Editing a minibinder against a YrdC-like protein

The starting design was a 66-residue minibinder that laid its first two helices, and the loop between them, against a largely helical surface of a YrdC-like domain-containing protein from Candidatus Staskawiczbacteria. All structures and binding effects described here were computed, not measured.

Target sequence: MELQEAKQIITEAKNIYLIPEETPEAITSVLALFYTLKEMGKNVNLLLENLPENLKFLSPSLDFISYPKNFVISVPNNIANVSQIFYEKNDEALKIHLTVENGNIKKDNIAFYFAETKPDLIITLGIKDYTEQLKGRLNTFGFLLDSPILDIDSTPTGSVQENKKFGKINLLEDNPLFEIIMRLINNLH

Starting binder sequence: MSEEELIEELREDPQEYYDLLLEHFPEVARRNRGREMEAINRYLREEYGFDDVRFYYDGDEVRYRR

Computed backbone of the complex, before any changes:
């Protein structure tokens, strides 16, 4: 039942973030899922704090994110009319120069934020504790806090981990993570 | 460390990854090994400057030539 719910939410999603625990089994499983979702035409980002040293050779082929990539500097139009933008880049800094025709820019009027597209779905693999392993990472982006989570984990039958359901859908099985993900992948084709 | 020793260490990581992926996700492993090999060779050029080394699969074995 949960597998069919997981299949449905993935099928409907267009922009997916994948967040594995950083063990070899979970990372290998999430990479298999990453490739499968890319083959299905999804926009997929792999969120890792660090790609393990022994897997760094994959970095050119992965759209992994350890931090938001697009940073926006917003000057509201009603504060100032900015007519030109130019930049200087050297070894110490990037400087952005704004030519103001009307108005007055104050630092309190400028907004700074990351412009990454909010995902329709977050898929977690092997995350045992929302507060210790996930919440801080979602807060770093801010916009990830509002996205639905599909929680996938290998959970021993009768374990206290059954009380730690944090997803909108929780695919928790007393099976190795490799087997859970293989079955999911087979159901997505 | 010699260049040859470094290249051999850099070969071992893709081999271990491919073996694990093939064990558990054989169809995924085979469908994506070309893309992965392109990533490996790009990584060698960009991170180590190895323009004259090319990794490839010989069956299920990661090998390289100069």
């Amino acid at each position: 039942m949960e597998l069919q719910e997981a299949k449905q939410i993935i099928t409907e999603a267009k922009n997916i973030y994948l967040i594995p625990e950083e063990t070899p089994e979970a990372i290998t499983s999430v990479l298999a899922l990453f490739y499968t979702l890319k083959e299905m035409g999804k926009n997929v980002n792999l969120l890792l704090e660090n790609l393990p040293e022994n897997l760094k050779f994959l970095s050119p082929s992965l759209d992994f994110i350890s931090y938001p990539k697009n940073f926006v500097i917003s000057v509201p139009n009603n504060i100032a009319n900015v007519s030109q933008i130019f930049y200087e880049k050297n070894d110490e800094a990037l400087k952005i120069h704004l030519t103001v025709e009307n108005g007055n820019i104050k630092k309190d009027n400028i907004a700074f934020y990351f412009a990454e597209t909010k995902p329709d779905l977050i898929i977690t693999l092997g995350i045992k504790d929302y507060t210790e392993q996930l919440k801080g990472r979602l807060n770093t982006f801010g916009f990830l806090l509002d996205s639905p989570i599909l929680d996938i984990d290998s959970t021993p039958t009768g374990s206290v981990q059954e009380n730690k359901k944090f997803g909108k859908i929780n695919l928790l099985e007393d099976n190795p993570l490799f087997e859970i993900i293989m079955r999911l992948i087979n159901n997505l084709h | 460390m010699s260049e040859e020793e470094l290249i051999e260490e850099l070969r071992e990581d893709p081999q271990e990854y491919y073996d694990l992926l093939l064990e558990h996700f054989p169809e995924v492993a085979r469908r994506n090994r070309g893309r992965e090999m392109e990533a490996i060779n790009r990584y060698l050029r960009e991170e180590y400057g190895f323009d004259d080394v090319r990794f490839y699969y010989d069956g299920d074995e990661v090998r390289y030539r100069r």

The binder's first helix gathered D13, P14 and Y17 around target F57, while L20 and H24 leaned on target F178. From the loop, binder F25 reached into a mostly hydrophobic patch. The second helix ran past target Y35 and E39 toward target P60 and S61. Each candidate was made from the running best, initially this design, and compared with it.

The first candidate was F25G + I40V. Binder F25 had nestled among target T28, S29, A32, F178, I181, M182 and I185, and binder I40 had rested on target F57. The edited binder was predicted to underperform the running best by a wide margin. Its position on the target could not be modelled reliably. Glycine probably left the hydrophobic patch uncovered, although the valine's share of the loss was not separated out.

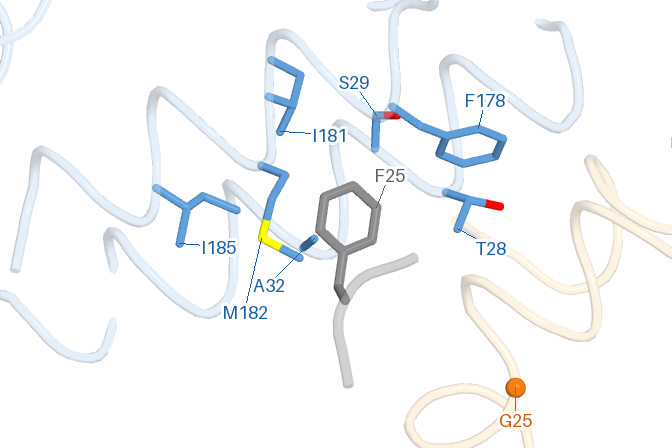
F25G laid onto the earlier pose near target A32, F178, I181 and M182, with the old side chain gray, the new one orange and target residues blue. The close-ups each come from a single predicted structure, whose polar contacts are dashed; the discussion ignores those that don't recur across predictions.

Consider next F25W + V28F, which altered the same phenylalanine and a binder valine lying against target A32 and Y35. This pair was predicted to worsen binding greatly, and no dependable pose emerged. Two enlarged side chains so close together may have been more than the surface could accommodate.

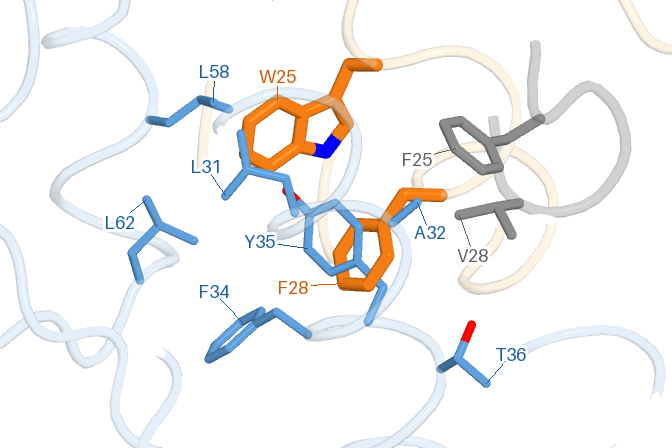
F25W + V28F laid onto the earlier pose near target L31, A32, Y35 and L58.

In Y17L + R31M, the outgoing tyrosine had touched target L31, L55, F57 and L58, and the arginine had formed a salt bridge with target E39. The combination was computed to be strongly unfavorable for binding, with the binder's placement left uncertain. Leucine has less reach than tyrosine and methionine has no charge, so either edit could have removed something important.

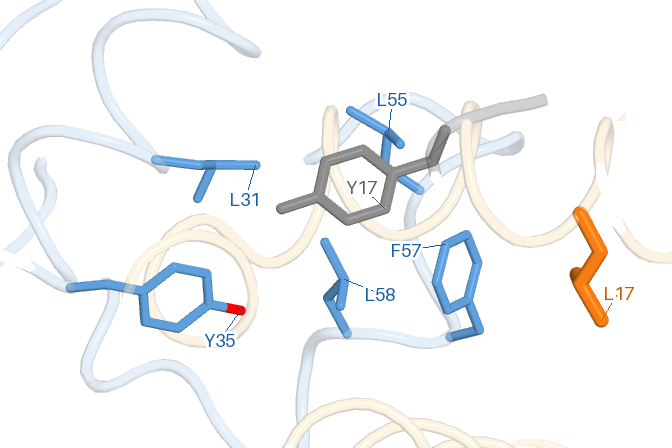
Y17L laid onto the earlier pose beside target L31, L55, F57 and L58.

R31E + N32L changed both binder partners of target E39: the salt-bridging arginine, and an asparagine that hydrogen-bonded to it while touching target Y35. Edited this way, the binder was expected to bind far less strongly. No trustworthy complex was obtained. Plausibly the new glutamate repelled E39, while leucine could offer it no hydrogen bond.

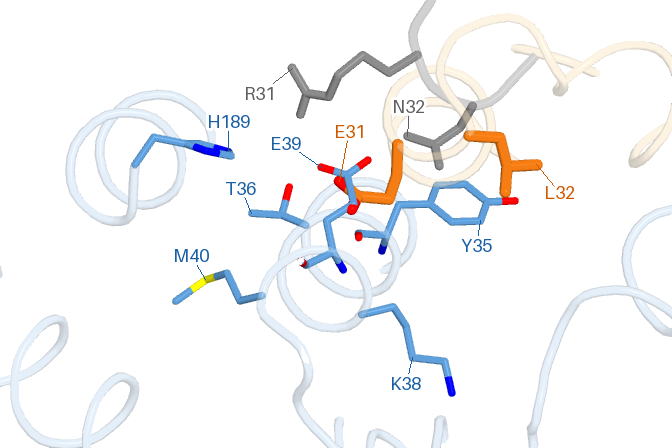
R31E + N32L laid onto the earlier pose near target Y35, K38 and E39.

N32Y + E36I replaced that asparagine along with binder E36, which had hydrogen-bonded to target Y35 and lain against it and target L58. The binder with these edits was predicted to underperform the running best. The new tyrosine met Y35 and hydrogen-bonded to its backbone, but the isoleucine only grazed L58. Binder R42 gained a salt bridge to target D63 and binder R31 settled against target E39, while binder Y17 lost target L31. These gains apparently did not repay the lost contacts.

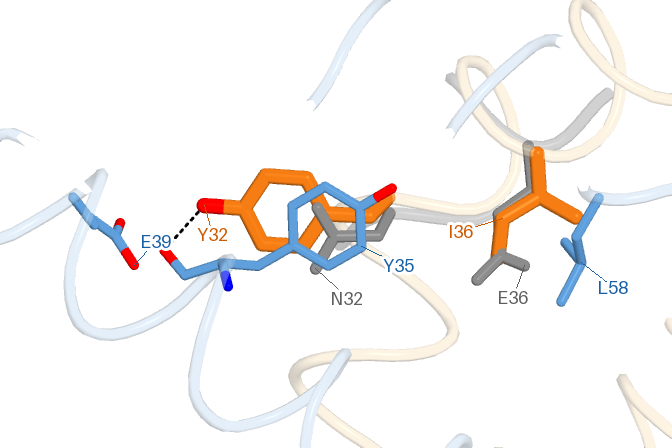
N32Y + E36I with target Y35, E39 and L58.

Now consider P14A + I40A, which trimmed two binder residues that both rested on target F57. The predictions had this pair improving binding, and it became the running best. Binder A14 still met F57, A40 only brushed it, and binder A39 gained contact with target L58. Less bulk around F57 may have let the helices settle, and alanine generally suits a helix better than proline does. Neither edit was tested alone.

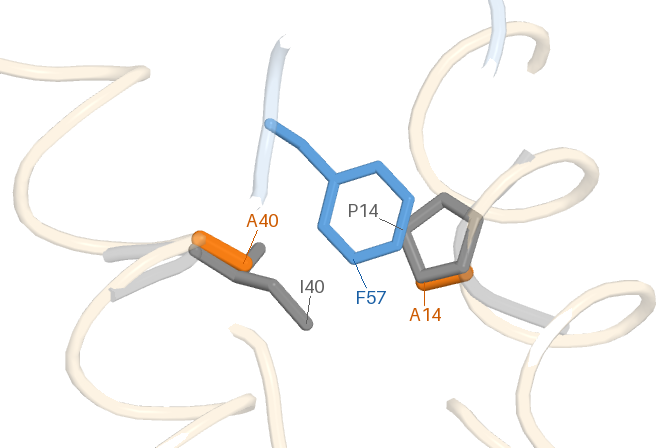
P14A + I40A around target F57.

H24M + R42L exchanged a histidine lying on target F178 and an arginine lying on target P60. The pair was computed to be roughly neutral for binding and was not kept. The methionine held F178 and added target E25 and T28, and the leucine stayed on P60. Binder L10 and R35 also reached target F57 and S61, respectively. Extra contacts did not bring a better prediction, and they do not explain why.

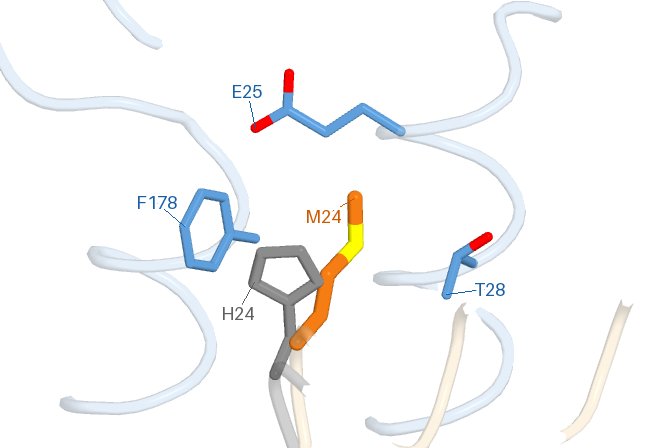
H24M with target E25, T28 and F178.

Before E36K + A39V, binder E36 lay against target Y35 and L58, and binder A39 against target L58, P60 and S61. With these edits, the binder was expected to bind much less strongly. The lysine kept Y35 but lost L58, while the valine retained the alanine's partners. A branched side chain may have crowded position 39, though the charge reversal at 36 could also have been responsible.

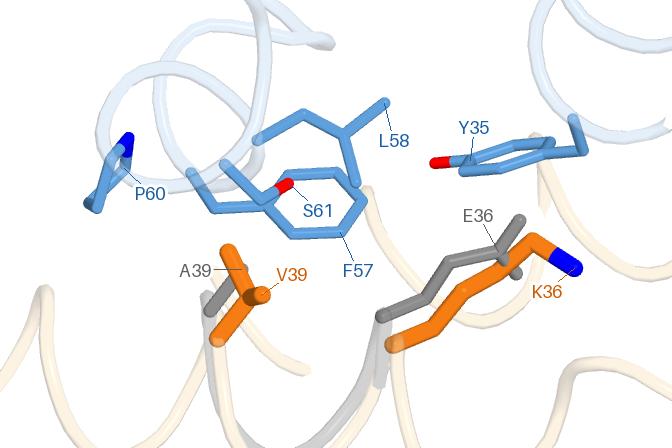
E36K + A39V with target Y35, L58, P60 and S61.

V28I + A40I enlarged a valine that now touched target A32 and restored isoleucine where alanine had been skimming target F57. This binder was predicted to fall short of the running best. Binder I28 reached target A32, Y35 and I185, and I40 again pressed on F57, as did binder L10. Binder E36 regained its hydrogen bond to Y35, but binder A39 lost target L58. That contact had appeared when position 40 shrank, hinting that bulk there held the helix away.

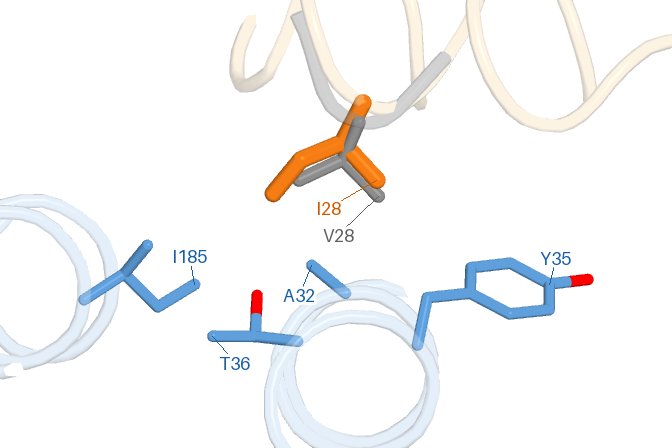
V28I with target A32, Y35, T36 and I185.

Take R35K + A39L, which changed an arginine in glancing contact with target Y35 and S61, and the alanine beside target L58, P60 and S61. It was predicted to worsen binding sharply. The lysine found no lasting partner, and the leucine traded L58 for target F64 while keeping P60 and S61. Binder V28 picked up Y35, and binder R42 formed a salt bridge with target D63. Since the old arginine had touched so little, a poor fit of leucine seemed the likelier cause.

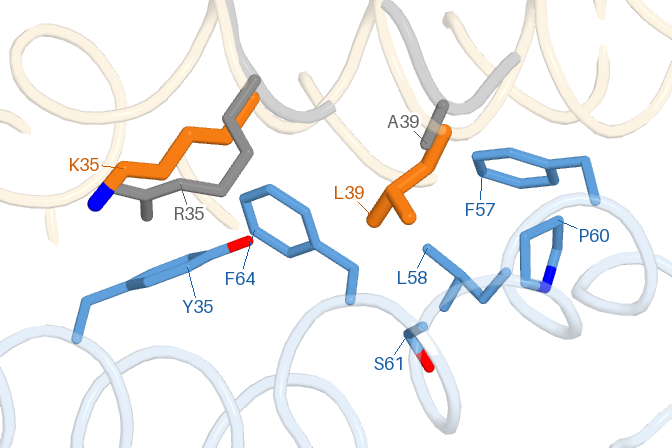
R35K + A39L with target Y35, L58, P60, S61 and F64.

V28H + A39Q put polar side chains in place of the valine on target A32 and that same alanine. It was computed to be highly unfavorable for binding. The histidine kept A32 and hydrogen-bonded to target T36, but the glutamine held only target S61, losing L58 and P60. Glutamine was perhaps too long for the site, and partly burying histidine may have carried its own cost.

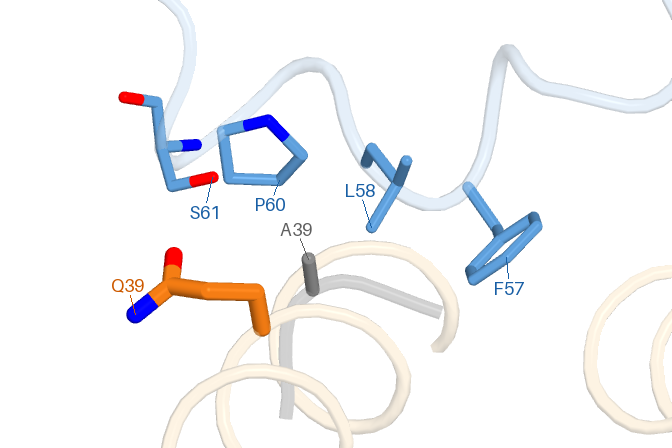
A39Q with target F57, L58, P60 and S61.

A14G + A39F removed the methyl group touching target F57 and put a ring on the residue facing target L58, P60 and S61. So edited, the binder was expected to bind far more weakly. The glycine scarcely reached F57, the phenylalanine lay on target P60 and F64, and binder R42 lost P60, although binder V28 gained target Y35. The ring probably could not fit where alanine had, and glycine may also have loosened the first helix.

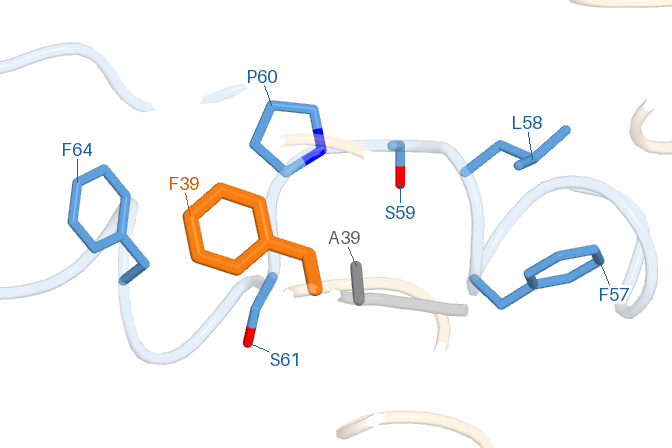
A39F with target F57, L58, P60, S61 and F64.

L21M + A39S changed a leucine that lightly touched target T28 and A32, together with the alanine at 39. The resulting binder was predicted to outbind the running best, and took its place. The methionine settled on T28. The serine stayed against target P60 and S61 and hydrogen-bonded to the backbone of target F57, L58 and S61. Binder V28 gained contact with target Y35, and binder E36 a hydrogen bond to it. Serine seemed small enough to fit where larger residues had not, while satisfying backbone polar groups, but the methionine may have shared the credit.

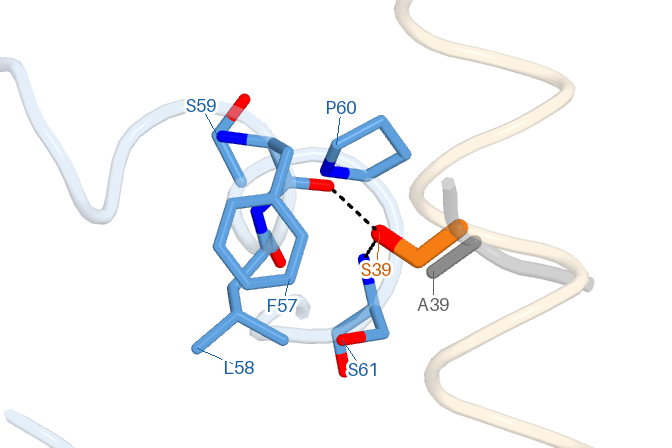
A39S with target F57, L58, S59, P60 and S61.

Consider A40K + Y43W, in which the alanine had touched target F57 and the tyrosine had spanned target K56, F57 and P60. This candidate was predicted to weaken binding. Both new residues kept the same partners, so the contacts did not explain the decline. Added bulk near F57, or a positive charge near K56, were possible causes.

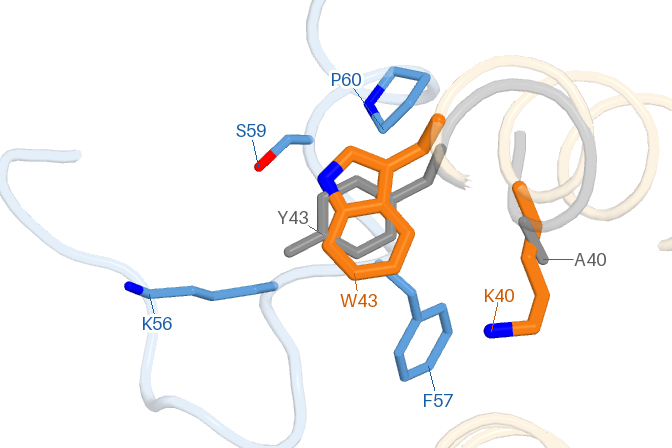
A40K + Y43W with target K56, F57, S59 and P60.

E27D + D58E swapped acidic residues in the binder's second helix and first strand, neither in sustained contact with the target. It was computed to be about neutral for binding and was not carried forward. The replacements also stayed clear of the target, as one might expect of such conservative edits, although binder S39 lost its nonpolar contact with target P60.

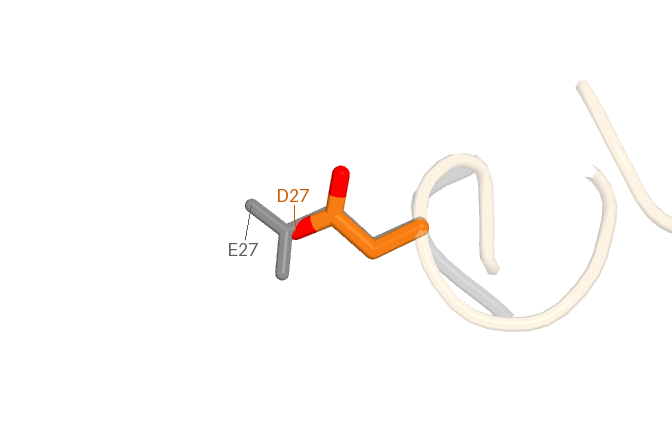
E27D, with no target residue close enough to be drawn.

S2T + D58E paired the same strand edit with one near the binder's N-terminus, where serine had no regular target partner. With these edits, the binder was expected to bind about as strongly, and the running best stayed. Neither new side chain engaged the target, which likely explained the lack of effect.

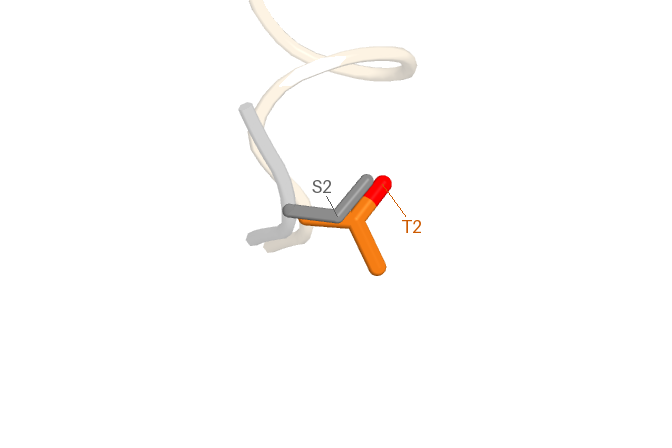
S2T, with no target residue close enough to be drawn.

The best design overall carried P14A + L21M + A39S + I40A. It was predicted to bind far better than the starting design, and its interface was modelled with confidence.

Final binder sequence: MSEEELIEELREDAQEYYDLMLEHFPEVARRNRGREMESANRYLREEYGFDDVRFYYDGDEVRYRR

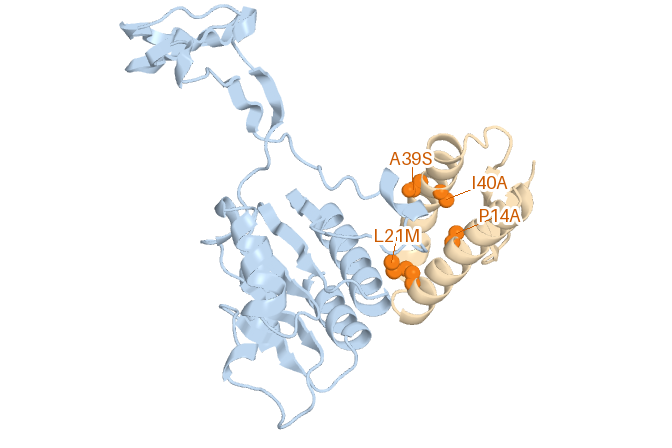
The whole final complex, with the target pale blue, the binder pale orange and the side chains that differ from the start as orange spheres.

For this target, the predictions favored keeping binder F25 in the patch around target F178, I181 and M182, and binder Y17 against target L31, L55, F57 and L58. They also favored a compact V28 on target A32, R31 paired with target E39, N32 and E36 beside target Y35, and Y43 across target K56, F57 and P60. Because edits came in pairs, these preferences remained inferences about individual positions.

Predicted gains came with alanine at binder positions 14 and 40, flanking target F57, and with methionine at 21 alongside serine at 39, whose hydroxyl could reach the target backbone. Positions 24 and 42 tolerated hydrophobic replacements, and conservative edits away from the interface made little difference. The predictions argued against anything larger than serine at 39, added bulk at 28 or 40, and loss of the positive charge facing target E39. Overall they favored close fit and well-placed polar groups over simply touching more of the target.